# Editing a minibinder against 6-O-methylguanine-DNA methyltransferase

The target is 6-O-methylguanine-DNA methyltransferase from Alphaproteobacteria.

Target sequence: MTEQFYITFHTPLGWMRPISDGTSLIRLDWQQSPWRNGYDGAQEPIDHVSRETKQQILDYLAGTRTSFDLPLAPEGKSKSGCDWLSIMAQIPYGTTVSYKQFAAMADKPNAPRAAGSACARNPIPIIYPCHRVVRSDGSLGNYGGGDMSSPKDPENLGRKDWLIKHEHGHR

Starting binder: SEYYDLFAKIYEKYGPEKLKILRDDADLFFEFLGQYAYENPGAVDEDIEDYDEVFRAFKIALESLENQ

Co-folded model of the target and the binder:
Amino acid sequence: MTEQFYITFHTPLGWMRPISDGTSLIRLDWQQSPWRNGYDGAQEPIDHVSRETKQQILDYLAGTRTSFDLPLAPEGKSKSGCDWLSIMAQIPYGTTVSYKQFAAMADKPNAPRAAGSACARNPIPIIYPCHRVVRSDGSLGNYGGGDMSSPKDPENLGRKDWLIKHEHGHR
Amino acid sequence: SEYYDLFAKIYEKYGPEKLKILRDDADLFFEFLGQYAYENPGAVDEDIEDYDEVFRAFKIALESLENQ
Repeated sequence: MTEQFYITFHTPLGWMRPISDGTSLIRLDWQQSPWRNGYDGAQEPIDHVSRETKQQILDYLAGTRTSFDLPLAPEGKSKSGCDWLSIMAQIPYGTTVSYKQFAAMADKPNAPRAAGSACARNPIPIIYPCHRVVRSDGSLGNYGGGDMSSPKDPENLGRKDWLIKHEHGHR
Repeated sequence: SEYYDLFAKIYEKYGPEKLKILRDDADLFFEFLGQYAYENPGAVDEDIEDYDEVFRAFKIALESLENQ
């Protein structure tokens, strides 16, 4: 049985909740309002991974960190899913690529739909930088921002736009 | 659903054993669907608005086809 640990904290972009299995970061939740009851089945106080995740996210948002150094085990991902996220993590800070370009980076140039799915079903946003993947015409496409059920929500698209501009301004 | 005819064609071509593997792994499903769309131009909409909806439609179609 694997225990889970978490912390919640406020940012200018809303509330965030890194979730750890004690060894690795497995998920990052992100929403506008604070959670009333933390995270079901997880414990507070926090573990080292969730505490370190909070600090690195705060440093990133402050513009003093451009990459993350955290143990990652993305929740619900097969080997194929993890491979897609690993390639996504190689998209350079302060840049964007199209879904077709991202698929080509993964050596699957004919599968932009798989690239789109990898972005839409990303359990650890920001750290796996799906915000860096946009449509070929430069428009944002969709962004769940930790809420996969609302990819067209203007607040989520605003977060994607903010992240892109934030990185560009600190490059 | 709007995807039923697509998945019925895929089911007929590839059979249930292949598709059962994809039912349990959305990442593999979308890799397969991407390759299928490449090999069959026009068979799959180029813009997917809701990936979870497409995957749920696939699972529903597979269950329906297996019960025939």

All structures and effects on binding described here are computed predictions, not laboratory measurements.

## The loops on either side of helix 3

Trial 1 makes the edit D25I in the starting binder, and predicted binding is reduced. The binder's Asp25, in the loop before helix 3, forms a hydrogen bond with the target's Ser78. An isoleucine side chain cannot form that bond, which may be why the variant cannot be placed reliably on the target. The starting binder remains the reference, meaning the best design so far, on which each edit is made and judged.

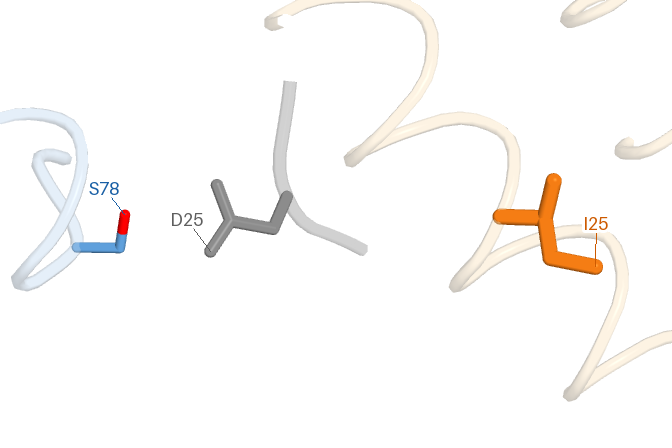
D25I is laid onto the earlier design's pose, with the old side chain in gray, the new one in orange and target Ser78 in blue. Only one of the repeated predictions is pictured each time, with dashes for its possible hydrogen bonds; the description keeps to bonds found in a majority of the models.

Trial 2 tries D47P, and predicted affinity falls. Binder Asp47 lies in the loop between helices 3 and 4 and only grazes target Arg135, yet with proline the bound position becomes uncertain. Proline restricts the backbone and lacks an amide hydrogen, so it may disturb the loop's shape. The edit is dropped.

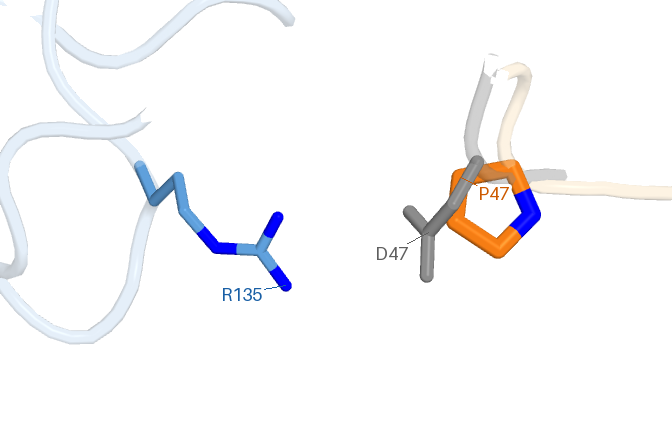
The binder edit D47P is shown with target Arg135.

With E49H in trial 3, predicted binding is essentially unchanged. In the same loop, histidine keeps binder Glu49's contact with target Lys152 but gives up the salt bridge. Elsewhere, binder Asp27 gains a hydrogen bond to the backbone of target Gly81, while binder Ile48 loses contact with target Arg113. The salt bridge appears dispensable or compensated, and the reference keeps Glu49.

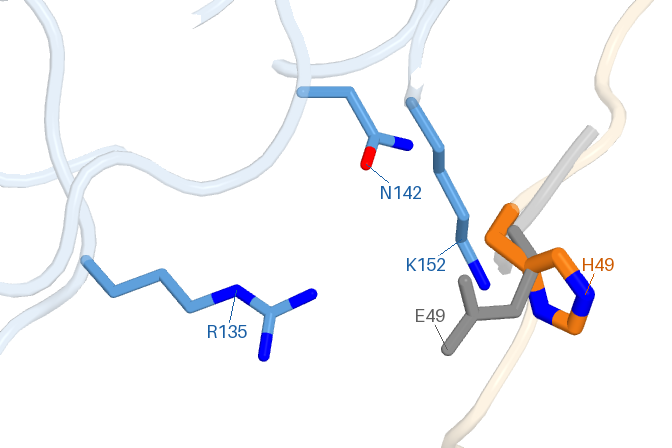
E49H is shown with target Arg135, Asn142 and Lys152.

Trial 4 introduces D25E, which reduces predicted binding. Glutamate preserves the charge of binder Asp25, but a design that bonded to target Ser78 again becomes one with no dependable placement. Together with D25I, this suggests that the site needs aspartate's short reach and polar geometry, since charge alone is insufficient. Asp25 stays.

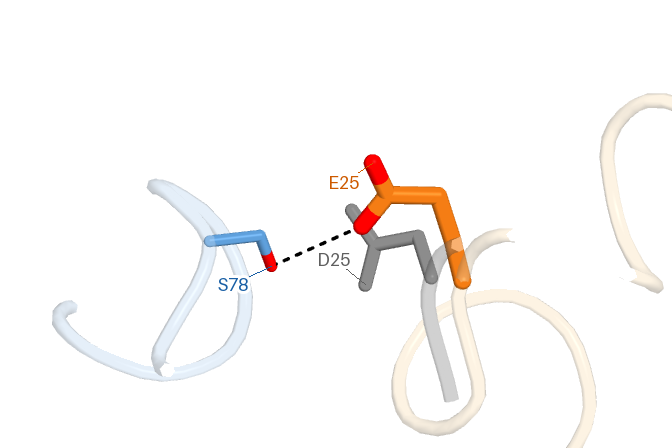
D25E is shown with target Ser78.

E46F, in trial 5, leaves predicted affinity about level. Binder loop position 46 has only marginal contact with target Arg113 as either glutamate or phenylalanine, so the ring apparently finds little to bury against. Hydrogen bonds from binder Glu31 to target Trp84 and from the backbone of binder Asp45 to target Arg113 disappear without evident cost. The edit is not kept.

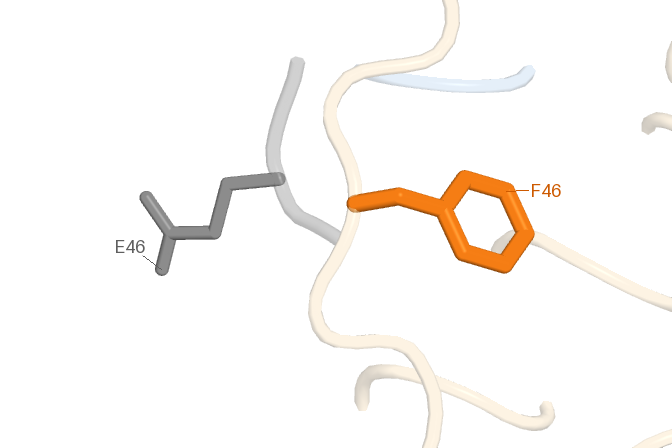
E46F is shown with the old binder laid onto the new pose and no target residue close enough to draw.

## Along helix 3

Trial 6 makes Y38T, and predicted binding is improved. Both tyrosine and threonine at this position of binder helix 3 rest against target Asn110, and binder Asp27 gains a contact with target Trp84. A smaller side chain may let the helix settle more comfortably, although the local contact does not explain the gain. Y38T enters the reference.

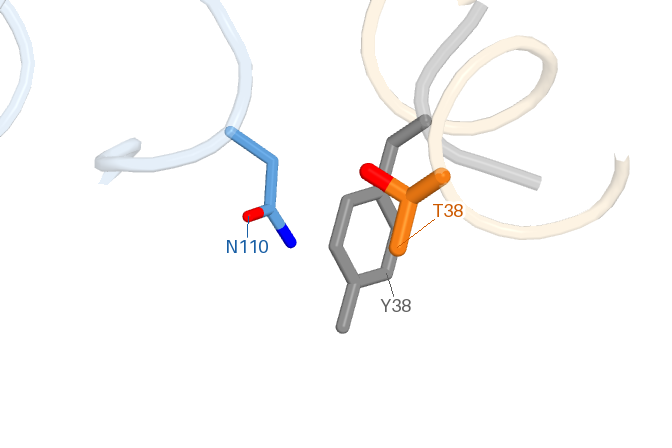
Y38T is shown with target Asn110.

Trial 7 adds G34D, and predicted affinity rises sharply. Binder Gly34, in helix 3, only skims target Asn110, Ala111 and Arg113. Aspartate fits against target Ala111 and Arg113, accepts hydrogen bonds from the backbone of Arg113 and Ala114, and forms a salt bridge with Arg113. These last two residues lie near the start of a target helix, where exposed backbone amides suit a carboxylate, and this probably accounts for much of the gain.

Other binder residues adjust too. Glu31 gains a salt bridge to target Lys108 while losing its packing against target Trp84, Val44 gains a backbone hydrogen bond to target Arg113, and Glu49 switches its salt bridge from target Arg135 to Lys152. The reference now carries G34D and Y38T.

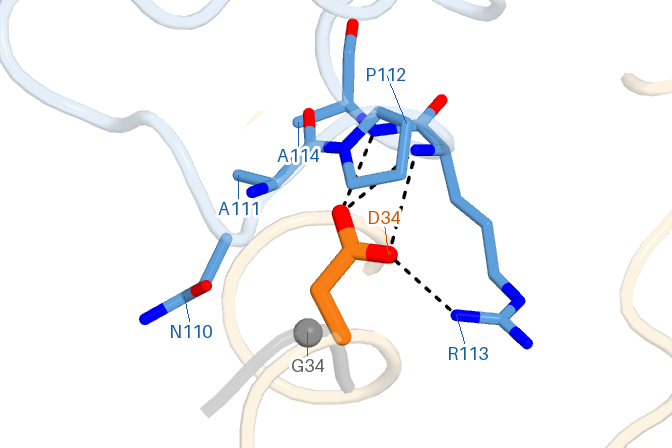
G34D is shown with target Asn110, Ala111, Pro112, Arg113 and Ala114.

After D27I in trial 8, predicted binding is about the same. Binder Asp27, early in helix 3, forms a salt bridge with target Lys77 and touches Gly81 and Trp84. Isoleucine instead lies against target Trp84, Ser117 and Ala118, and binder Glu31 loses its hydrogen bond to target Ser80. New nonpolar contact seems to balance the lost polar interactions. The reference retains Asp27.

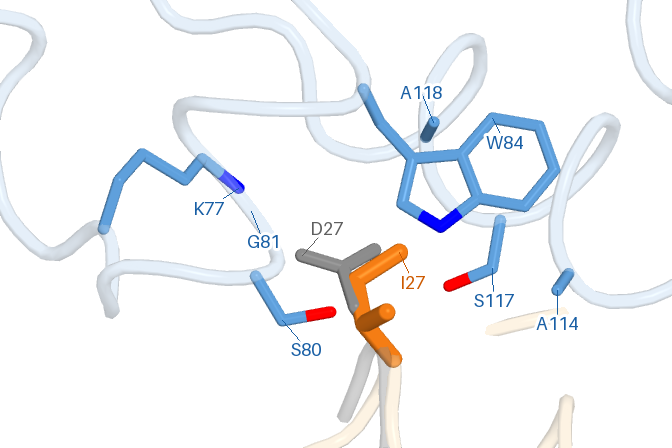
D27I is shown among target residues including Lys77, Gly81, Trp84, Ser117 and Ala118.

## Helix 4, its preceding loop and helix 1

Trial 9 tests Y51T, with no clear change in predicted affinity. Binder Tyr51, in helix 4, spans target Arg113, Gly116, Ser117 and Ala120, whereas threonine reaches only Ser117. The salt bridge from binder Glu49 to target Lys152 also goes. The ring's broad contact therefore seems inessential in this reference, but the edit offers no advantage and is set aside.

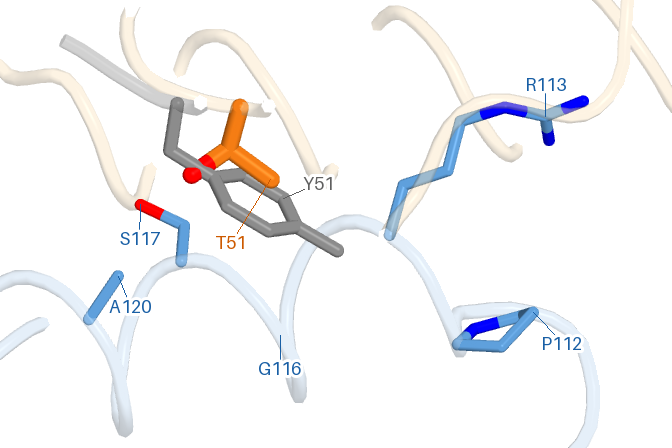
Y51T is shown with target Pro112, Arg113, Gly116, Ser117 and Ala120.

In trial 10 the edit is K9Q, and predicted binding is effectively unchanged. Neither lysine nor glutamine at this site in binder helix 1 makes a persistent contact with the target, which fits the neutral result. The reference keeps Lys9.

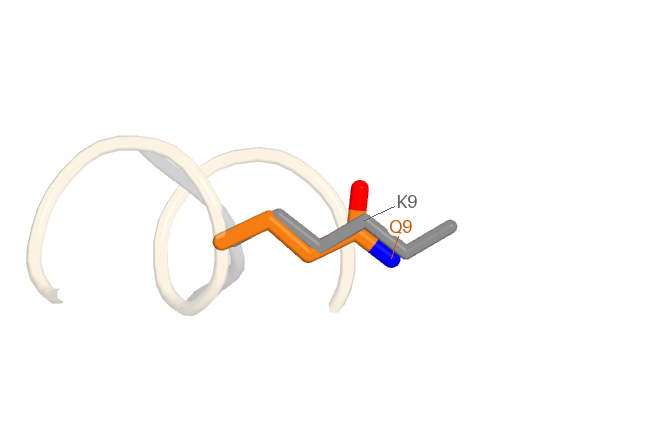
K9Q is shown with no target residue near enough to draw.

Trial 11 brings in V44W, and predicted affinity falls. Like binder Val44, tryptophan at this loop position touches target Arg113 and makes a backbone hydrogen bond to it. However, the neighboring binder Asp45 loses its own backbone bond to that arginine. E46F lost the same bond without penalty, so this is at most a partial explanation, and the bulky indole may also strain the loop. Val44 stays.

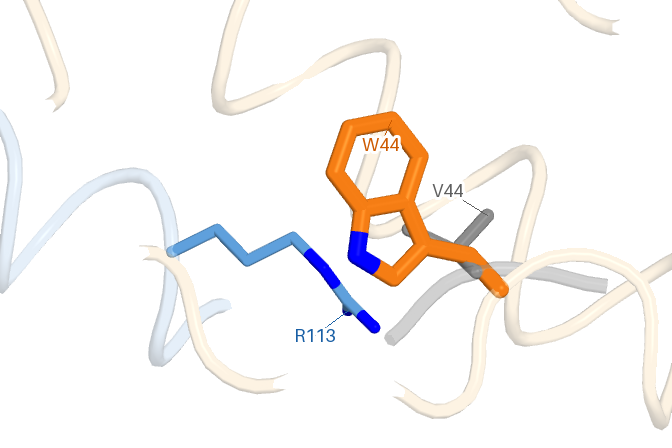
V44W is shown with target Arg113.

D52F, the edit in trial 12, improves predicted binding. Binder Asp52, in helix 4, forms a salt bridge with target Arg121. Phenylalanine replaces it with contacts to target Ala120, Arg121 and Met148. Covering a methyl group, the arginine's long side chain and a methionine is plausibly worth more than a surface ion pair.

Around it, binder Phe55 comes against target Arg121, binder Tyr51 gains a backbone hydrogen bond to that arginine, and binder Glu49 trades target Lys152 for Arg135. Target Arg113 loses its contact with binder Ile48 and its bond to the backbone of binder Val44. D52F joins G34D and Y38T in the reference.

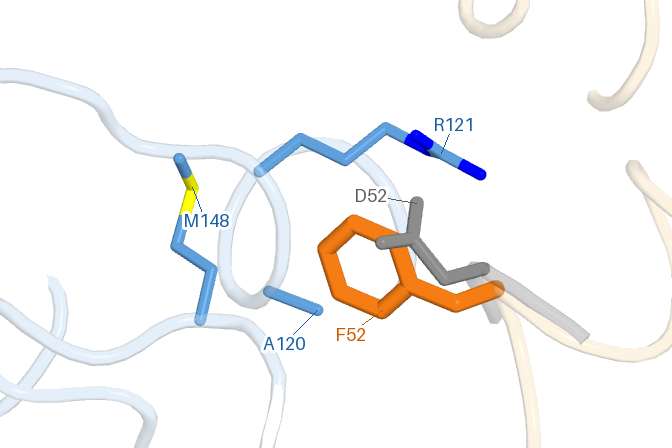
D52F is shown with target Ala120, Arg121 and Met148.

## The nonpolar side chains of helices 3 and 4

Trial 13 makes F30G, and predicted binding is greatly reduced. Binder Phe30, in helix 3, lies across target Arg113, Ala114 and Ser117, and with glycine no trustworthy bound arrangement emerges. The edit removes that contact surface and may also loosen the helix, two effects this trial cannot separate. Phe30 is retained.

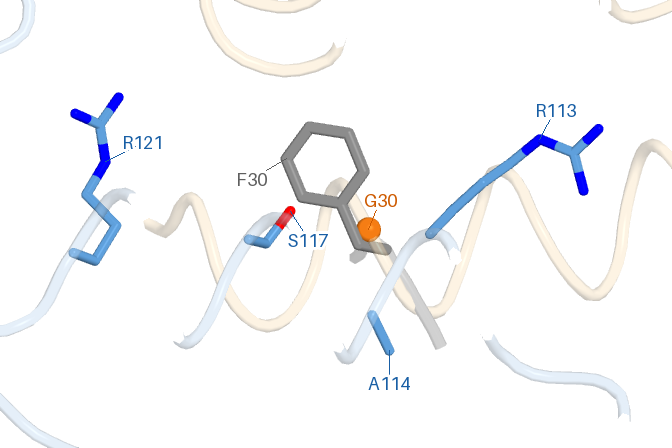
F30G is shown with target Arg113, Ala114, Ser117 and Arg121.

With Y51L in trial 14, predicted affinity falls steeply. Binder Tyr51 touches target Arg113, Gly116 and Ser117 and has a backbone hydrogen bond to Arg121, while leucine holds no lasting contact. The binder shifts, bringing its Arg23 against target Gly76 and Ser78 and its Asp24 against Ser78. Its Asp25, Ala26 and Asp27 lose their respective interactions with target Ser78, Arg121 and Lys77.

Threonine was tolerated here, so loss of the ring is not a sufficient explanation. Leucine's shape may fit poorly, or tyrosine may matter more once binder Phe52 is present. The reference stands.

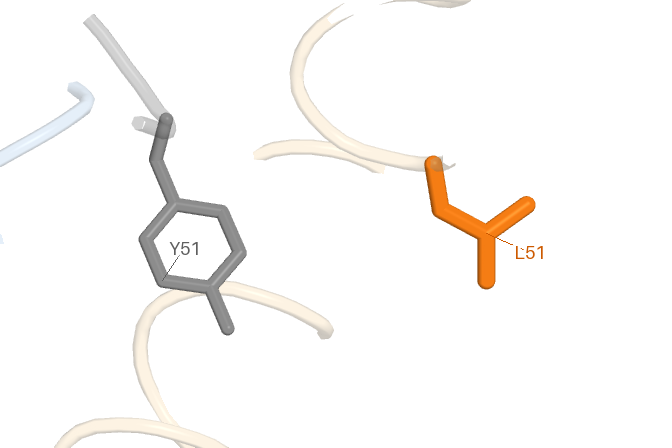
Y51L is shown with the old binder laid onto the new pose, with no target residue within drawing distance.

Trial 15 tries L28F, and predicted binding is reduced. Binder Leu28, in helix 3, sits against target Ser80, which phenylalanine scarcely reaches despite being larger. The rigid ring probably cannot take up leucine's position, and the edit is discarded.

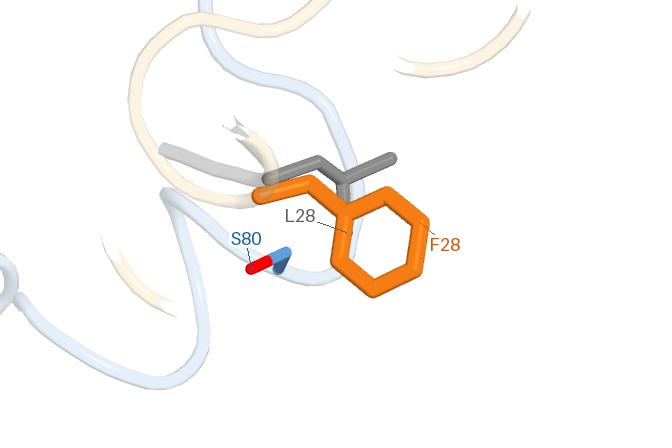
L28F is shown with target Ser80.

In trial 16, F55E lowers predicted affinity. Binder Phe55, in helix 4, leans on target Arg121, and glutamate forms a salt bridge with it instead. Binder Ile48 regains contact with target Arg113, but binder Glu49 loses its salt bridge to target Arg135 and binder Tyr51 its backbone bond to target Arg121. As at binder position 52, a ring seems to suit this patch better than an acid. Phe55 stays.

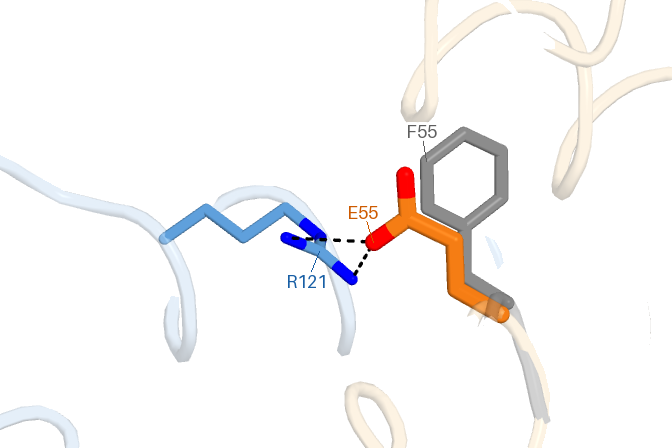
F55E is shown with target Arg121.

## The whole interface

The best design overall is the reference from trial 12, carrying G34D, Y38T and D52F. Its predicted binding is greatly improved over the start, and its interface is modelled with confidence.

Final binder: SEYYDLFAKIYEKYGPEKLKILRDDADLFFEFLDQYATENPGAVDEDIEDYFEVFRAFKIALESLENQ

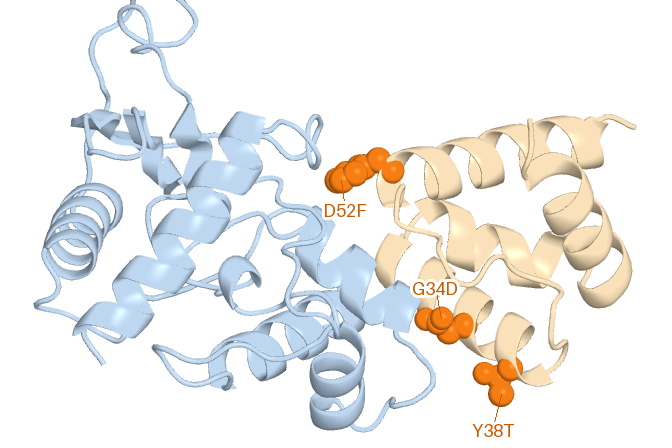
The final complex is shown with the target in pale blue, the binder in pale orange and the side chains that differ from the start as orange spheres.

The predictions favor different treatment for two target arginines. Around target Arg113, they favor an aspartate at binder position 34, which engages both the charge and the nearby backbone amides, with binder Phe30 lying alongside. Around target Arg121, they favor phenylalanine over the acids tried at binder positions 52 and 55, with Phe52 also covering target Ala120 and Met148.

Toward target Ser78 and Ser80, the preferred binder residues are Asp25 and Leu28. Threonine is favored over tyrosine at binder position 38, and tyrosine is the safest choice at 51. Binder positions 9, 27, 46 and 49 each tolerate the one replacement tried, without gain.

The predictions argue against lengthening binder Asp25 or making it nonpolar, removing the Phe30 side chain, and placing proline at 47 or leucine at 51. They also disfavor large rings at 28 and 44, and trading aromatic contact with target Arg121 for a salt bridge.